Client: The target is a Lactobacillaceae ribosomal protein eL8/eL30/eS12/Gadd45 domain-containing protein.

Target sequence: MINKINNKKQFLNFLGIAQGAGKIISGENTLIMKIKAHQIGFLIIAADAGQATSKKFHDKASSHKIPLNDQFTKKELSHAIGRNRIVMGLQDRGFVNHLIELNQNTKG

Starting minibinder: MFFDRRFRDLIEFIEEKIEAAGGRRRRRLRRLLRRARRFRRRFKREADREDYRDFFEGGPYEEFDPNDPELRRFHRSVRRAIEEIVEIALAI

Predicted structure:
């Protein structure tokens, strides 16, 4: 239990660091364009996103083989990055690779 | 926007990597940690001097002119410092 709490905290803390470093890409249209251009290496969608939005990004992640995290609510994500967001992505390979590592740990 | 919090989170991130490391990697990470702490102190002093303390420590972003060139320059400097430190930490 403590390791899973730490793993979720680590994911959210790193997401906040990525926001501080200017690495978070947001905006549905911007994300869709960059997904099609193969410029997104990691996707995050709020667990409580609307059904249509959630399906759209899960389908895009699956078809483009993009790792995706959907473990956190909009409130948790917005608190971590200091902005109201339901969907976001990252391109930078160093940040993406670390998120992939952290994402495996949040799933147990 | 909570840049002081971002430095706190960054310091915690580096401390966790130090705990998992040994030898040369541990020494390099400790040097990086000192650098992150120096940046945090420097930017906090700059924010205090330029009356940006609330911006740096997590005040309402809407109270600041988004087109203020000095605030934008400060914001870019903080962002670049965080990016640099994270990139070094991930490479070690």
């Amino acid at each position: 239990m403590i390791n899973k709490i730490n793993n979720k905290k680590q994911f959210l803390n790193f997401l906040g660091i990525a926001q501080g470093a200017g690495k978070i890409i947001s905006g549905e249209n911007t994300l869709i364009m960059k997904i099609k251009a193969h410029q997104i290496g990691f996707l995050i969608i709020a667990a409580d996103a609307g059904q249509a939005t959630s399906k759209k990004f899960h389908d895009k992640a699956s078809s483009h083989k993009i790792p995706l995290n959907d473990q956190f609510t909009k409130k948790e994500l917005s608190h971590a990055i200091g902005r109201n967001r339901i969907v976001m992505g990252l391109q930078d390979r160093g940040f993406v690779n670390h998120l992939i590592e952290l994402n495996q740990n949040t799933k147990g | 926007m909570f840049f002081d919090r971002r430095f706190r989170d960054l310091i915690e991130f580096i401390e966790e990597k130090i705990e998992a490391a040994g030898g040369r990697r541990r020494r390099r990470l400790r040097r990086l940690l000192r650098r992150a702490r120096r940046f945090r102190r420097r930017f906090k002093r700059e924010a205090d001097r330029e009356d940006y303390r609330d911006f740096f420590e997590g005040g309402p972003y809407e109270e600041f002119d988004p087109n203020d060139p000095e605030l934008r320059r400060f914001h870019r400097s903080v962002r670049r410092a965080i990016e640099e430190i994270v990139e070094i930490a991930l490479a070690i």

Consultant: All structures and binding outcomes here are computed predictions, not measurements.

Client: Y61G changes a binder loop tyrosine that has no steady target contact. Is the prediction stronger binding, weaker binding or no change?

Consultant: Stronger binding, so this becomes the baseline. Gly61 grazes target Gly82 and Arg83, and binder Asp9 now meets target Asn13. A small, flexible glycine may let the loop settle closer.

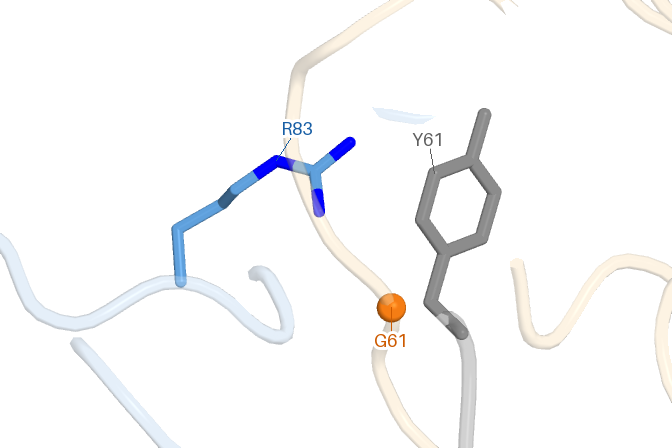
Y61G near target Arg83, with the old side chain gray, the new one orange and target residues blue. Throughout, dashed lines are the polar contacts of just the one model drawn; a bond that most other predictions lack is treated as absent in the text.

Client: Next come E63D, R79I and L90I. Loop residue Glu63 brushes target Arg83, while in helix 4, Arg79 rests on target Gly22 and Leu90 on Gly94 and His98. Is this variant predicted to outperform the baseline?

Consultant: No, it falls far short. Asp63 loses its contact, Ile79 moves to target Ala21, and Ile90 adds Phe14. Isoleucine branches near the backbone and may suit this helix less well, but no single change can be blamed.

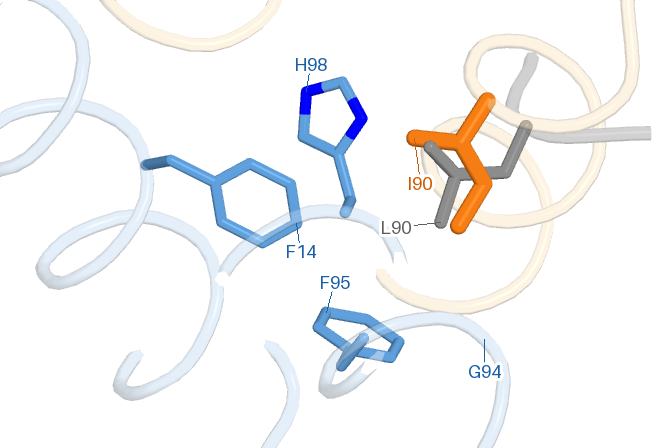
L90I with target Phe14, Gly94, Phe95 and His98.

Client: Now R6N, D9L, G59P and V86A. In helix 1, Arg6 hydrogen-bonds to the target backbone at Gly16, Ala80 and Ile81, and Asp9 contacts Asn13 and Ile17. Loop residue Gly59 makes no contact, and Val86 touches target Phe14 and Phe95. True or false: these changes cost predicted binding.

Consultant: False; modelled binding improves, and all four carry forward. Asn6 touches only target Gly20, Leu9 lies against Asn13 and Ile17, Ala86 keeps Phe95, and Pro59 stays clear. Binder Glu87 gains a salt bridge to target Lys23. Leucine plausibly suits nonpolar Ile17 better than a charged aspartate, though the credit belongs to the group.

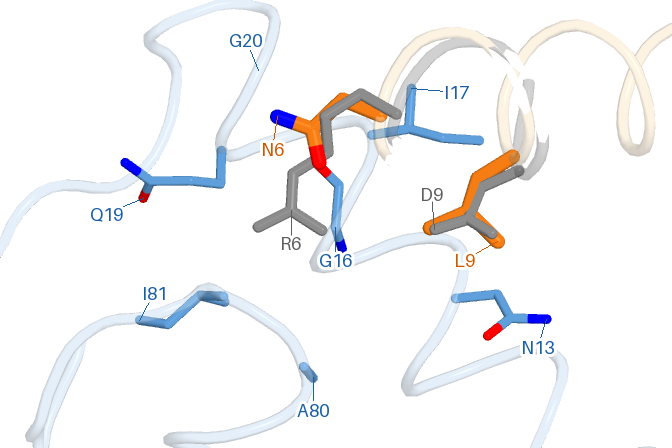
R6N and D9L with target Asn13, Gly16, Ile17, Gln19, Gly20, Ala80 and Ile81.

Client: G58S alters a binder loop glycine with no target contact. Is its predicted effect affinity-enhancing, affinity-reducing or neutral?

Consultant: Neutral, so Gly58 stays. Serine makes no contact either, which probably explains it.

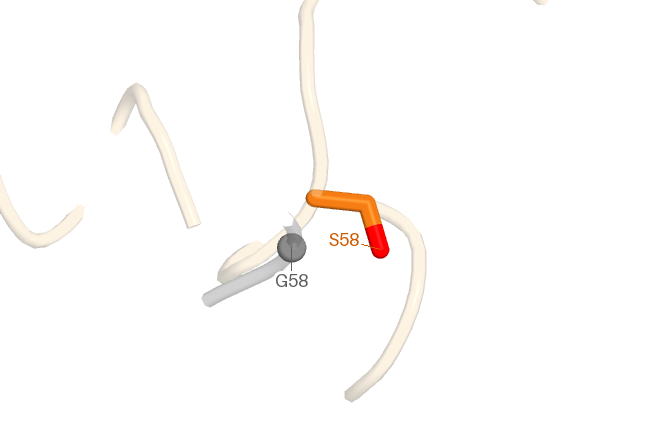
G58S, with no target residue close enough to draw.

Client: N6R, L9D and G61Y restore starting residues. Asn6 touches target Gly20, Leu9 meets Asn13 and Ile17, and Gly61 now shares a backbone hydrogen bond with target Gly82. Does the binder bind better in the model?

Consultant: No, worse. Arg6 regains hydrogen bonds to the target backbone at Gly16 and Ala80, but Asp9 keeps only Ile17 and Tyr61 loses contact. Arginine's bonds apparently cannot make up for the rest.

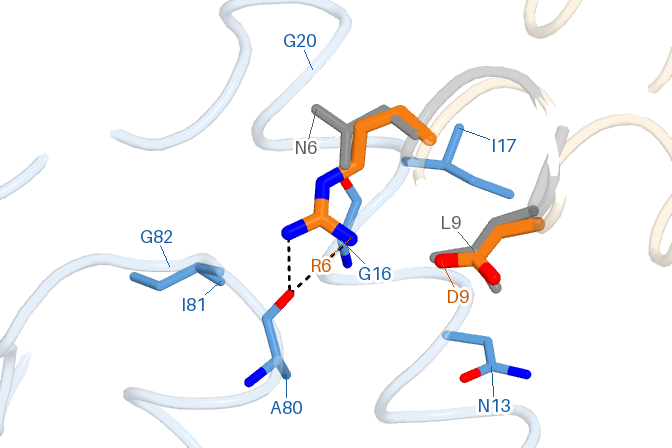
N6R and L9D with target Asn13, Gly16, Ile17, Gly20, Ala80, Ile81 and Gly82.

Client: What about F2N, N6H, L9D and E63D? Phe2, in helix 1, leans on target Gly82, and Glu63 forms a salt bridge with target Arg83. Asn6 and Leu9 sit as before. Does the predicted interaction weaken?

Consultant: Yes, it weakens. His6 hydrogen-bonds to the backbone of target Gly16 and Asp63 keeps the bridge, but Asn2 loses contact and Asp9 only skims the surface. Giving up nonpolar packing is a likely cause.

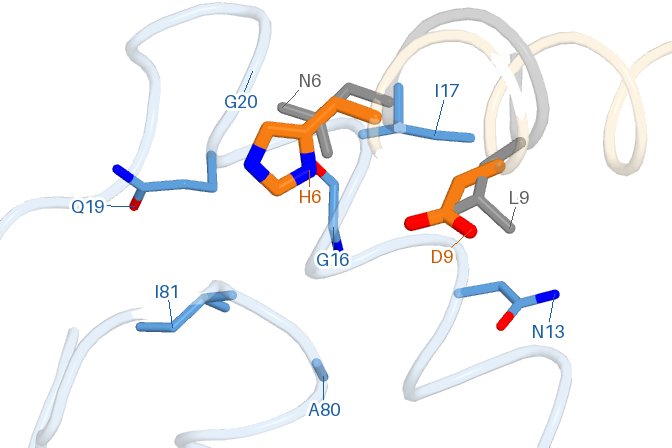
N6H and L9D with target Asn13, Gly16, Ile17, Gln19, Gly20, Ala80 and Ile81.

Client: Take N6S, L10N, R79L and A86P. Asn6 meets target Gly20, Leu10 meets Ile17, Arg79 spans Ala21 and Gly22, and Ala86 touches Phe95. Is predicted binding stronger, weaker or unchanged?

Consultant: Far weaker. The binder cannot be placed reliably, so its new contacts are unknown. Proline may disrupt helix 4, and Asn10 would put a polar group where leucine met target Ile17.

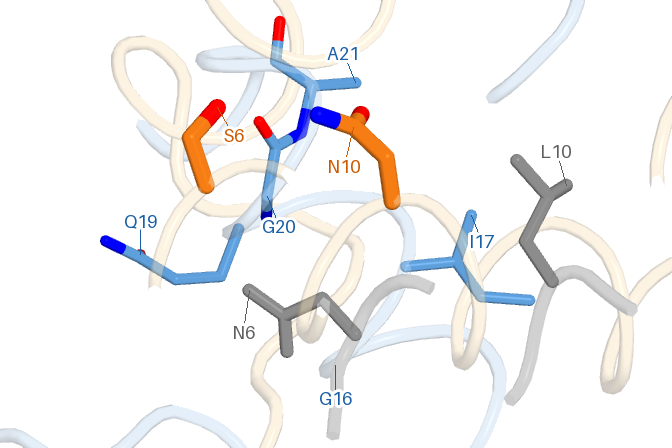
N6S and L10N, laid onto the baseline's pose, with target Gly16, Ile17, Gln19, Gly20 and Ala21.

Client: Next are F3L, I82L, E83V and E87V. Phe3 grazes target Gly20, and Ile82 covers Gly20 and Ala21. Glu83 rests on Ala21, and both glutamates form salt bridges with target Lys23, though Glu87 also sits near the like-charged Asp92. Is it correct that this variant beats the baseline?

Consultant: Incorrect; it is predicted to do far worse. Leu3 loses contact, Leu82 keeps its partners, Val83 touches target Ala21 and Lys23, and Val87 just reaches Phe95. Leaving Lys23 without an acidic partner may hurt, as may putting valines in the helix.

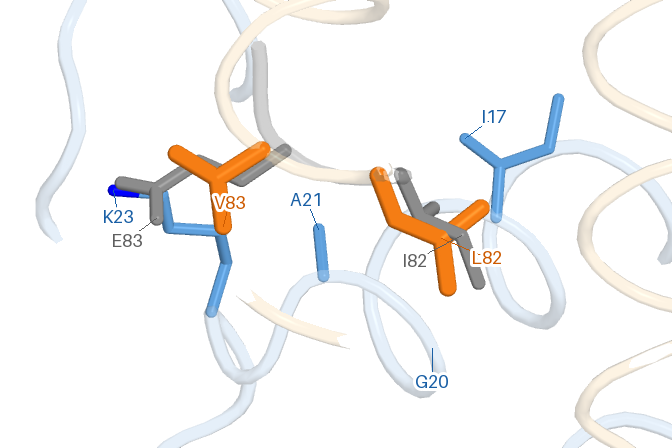
E83V and I82L with target Ile17, Gly20, Ala21 and Lys23.

Client: L9K replaces the binder leucine lying against target Asn13 and Ile17. True or false: it costs predicted binding.

Consultant: True, binding is lost in the model. Lys9 keeps those partners and even hydrogen-bonds to Asn13. With this change isolated, the inference is that the patch around target Ile17 prefers a nonpolar side chain to a charged one.

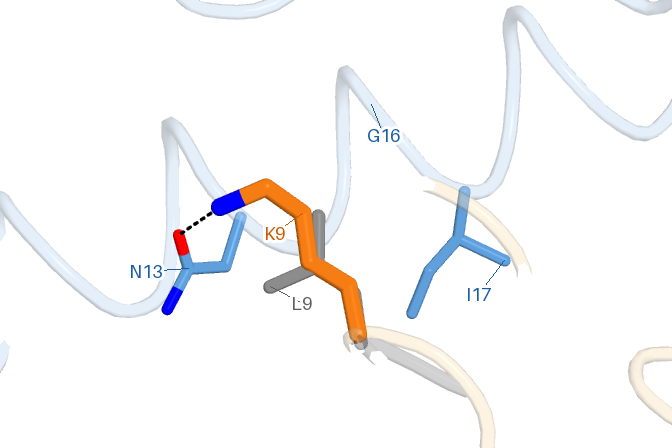
L9K with target Asn13, Gly16 and Ile17.

Client: Now E83V alone, replacing the glutamate that touches target Ala21 and pairs with Lys23. How would you classify its predicted effect on affinity?

Consultant: Strongly affinity-reducing. Val83 still touches both residues but forms no salt bridge. The contacts don't settle the cause; valine's branched shape may fit poorly here or strain the helix.

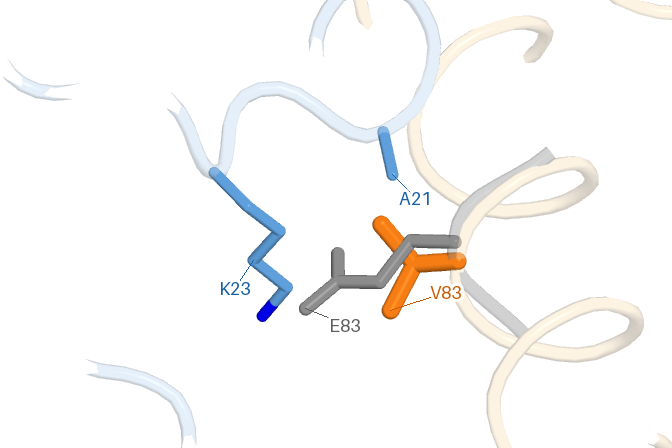
E83V with target Ala21 and Lys23.

Client: Consider L10F, A86L and E87K. Leu10 contacts target Ile17, Ala86 contacts Phe95, and Glu87 pairs with Lys23 near Asp92. Is binding expected to be better?

Consultant: No, far worse, and no dependable binding arrangement emerges. The larger side chains could crowd the interface, and Lys87 could repel target Lys23, but these possibilities aren't separated.

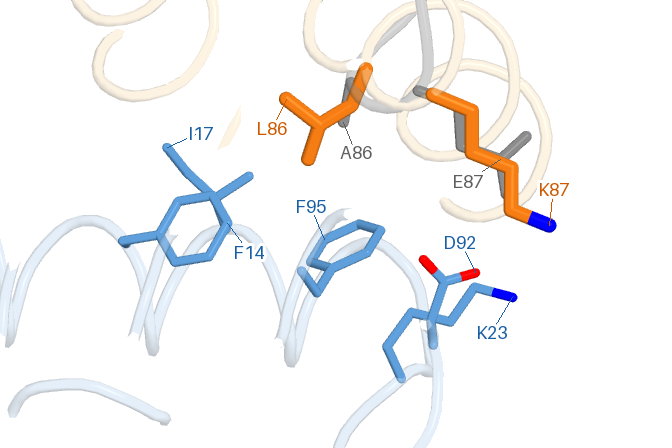
A86L and E87K with target Phe14, Ile17, Lys23, Asp92 and Phe95.

Client: F13Y adds a hydroxyl to the helix 1 ring that nestles against target Phe14, Ile17 and His98. Does it weaken the modelled interaction?

Consultant: No, it is essentially unaffected, and Phe13 stays. Tyr13 keeps that packing and adds a hydrogen bond to target His98, suggesting that the ring is what matters.

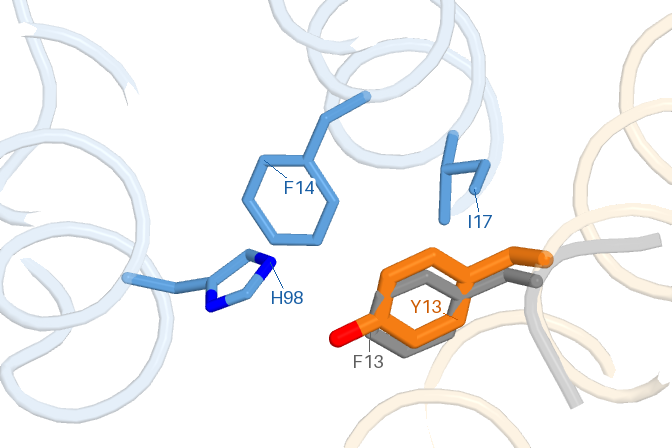
F13Y with target Phe14, Ile17 and His98.

Client: Next are M1H, R5Q, E63D and E83D. Met1 brushes target Arg83, and Arg5 hydrogen-bonds to the backbone of Ala80. Glu63 pairs with target Arg83, and binder Glu83 with Lys23. Is the prediction stronger, weaker or unchanged binding?

Consultant: Much weaker. None of the new residues holds a steady contact, the binder shifts, and its Leu9 leaves target Asn13 and Ile17. Shorter side chains may fail to reach their partners, even where the charge is kept.

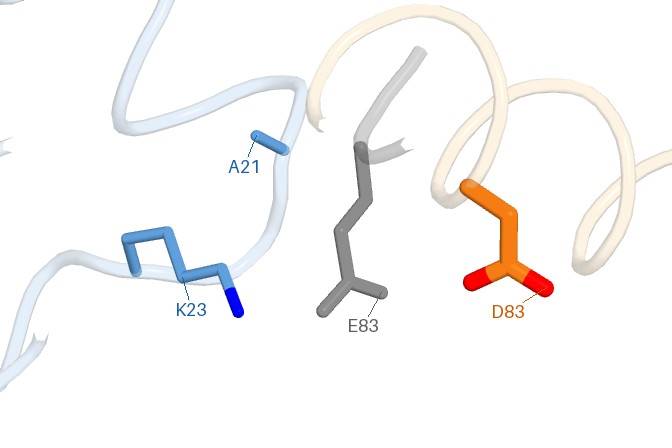
E83D with target Ala21 and Lys23.

Client: Now Y52M, D68K and E83A. Tyr52, in helix 3, and Asp68, in a loop, make no target contact, while Glu83 meets target Ala21 and Lys23. Is this variant predicted to outperform the baseline?

Consultant: Yes, and it becomes the new baseline. Met52 and Lys68 stay clear, Ala83 touches only target Ala21, and binder Leu90 gains Gly94. So the Glu83 salt bridge is dispensable here. Small, helix-friendly alanine may fit where valine did not, although the other changes could contribute.

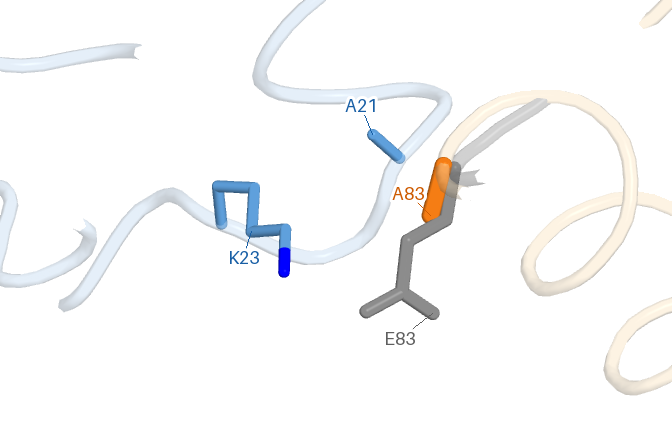
E83A with target Ala21 and Lys23.

Client: S77A changes a helix 4 serine with no target contact. True or false: predicted binding suffers.

Consultant: False; it is retained without a gain, so Ser77 stays. Alanine is also off the interface, which likely explains it.

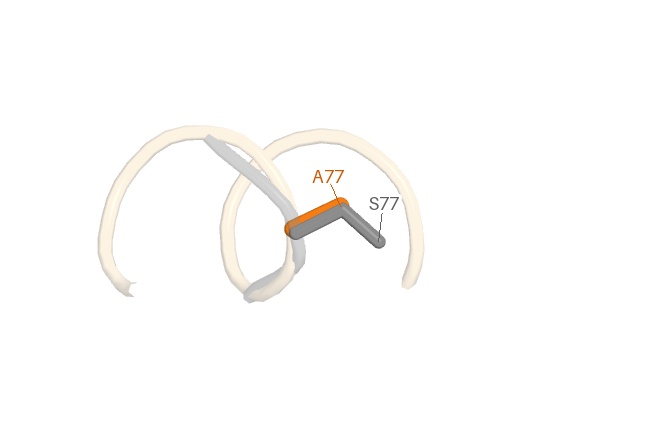
S77A, with no target residue close enough to draw.

Client: I11F and I14L are in helix 1 and E57R is in helix 3, and none of the old residues contacts the target. Are they predicted to enhance affinity, reduce it or be neutral?

Consultant: Neutral, so the baseline stands. The new residues make no contact either. Binder Phe2 and Asn6 lose their packing on the target, apparently at little cost.

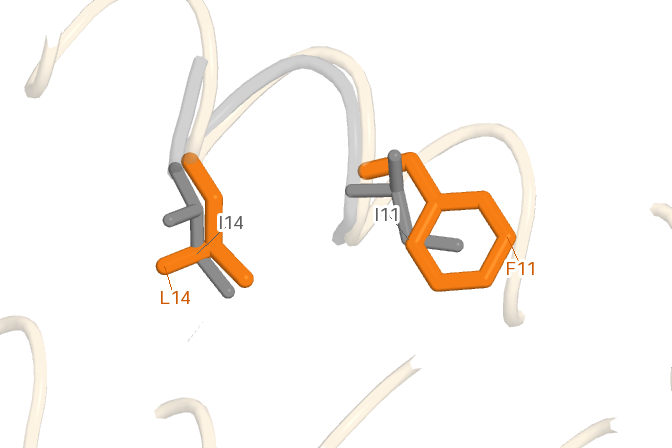
I11F and I14L, with no target residue close enough to draw.

Client: Which design is best overall?

Consultant: The one carrying R6N, D9L, Y52M, G59P, Y61G, D68K, E83A and V86A. It is predicted to bind far better than the start, with a confidently modelled interface.

Final sequence: MFFDRNFRLLIEFIEEKIEAAGGRRRRRLRRLLRRARRFRRRFKREADREDMRDFFEGPPGEEFDPNKPELRRFHRSVRRAIAEIAEIALAI

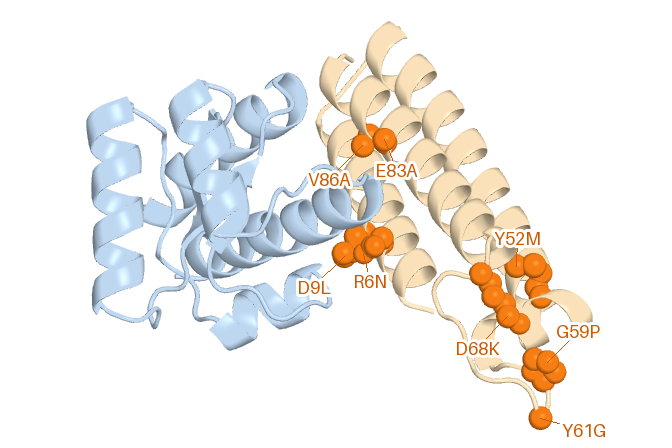
The final complex, with the target pale blue, the binder pale orange and side chains that differ from the start as orange spheres.

Client: What does this target want from a binder?

Consultant: The predictions favor a largely nonpolar face on helices 1 and 4. Binder Leu9, Leu10 and an aromatic ring at 13, either Phe or Tyr, cover target Ile17. Ile82 lies over target Gly20 and Ala21, and Leu90 meets Phe14, Gly94, Phe95 and His98. The best design has small alanines at 83 and 86, and glycine suits loop position 61.

Its polar contacts include binder Arg5 with the backbone of target Ala80 and Glu87 with Lys23, while Arg79 rests on Ala21 and Gly22. None of these is changed alone, so their importance is less certain.

The predictions argue most directly against lysine at 9 and valine at 83. Combined changes also caution against aspartate at 9 or 83, extra bulk at 10 and 86, proline at 86 and lysine at 87. An added hydrogen bond does not by itself improve predicted binding.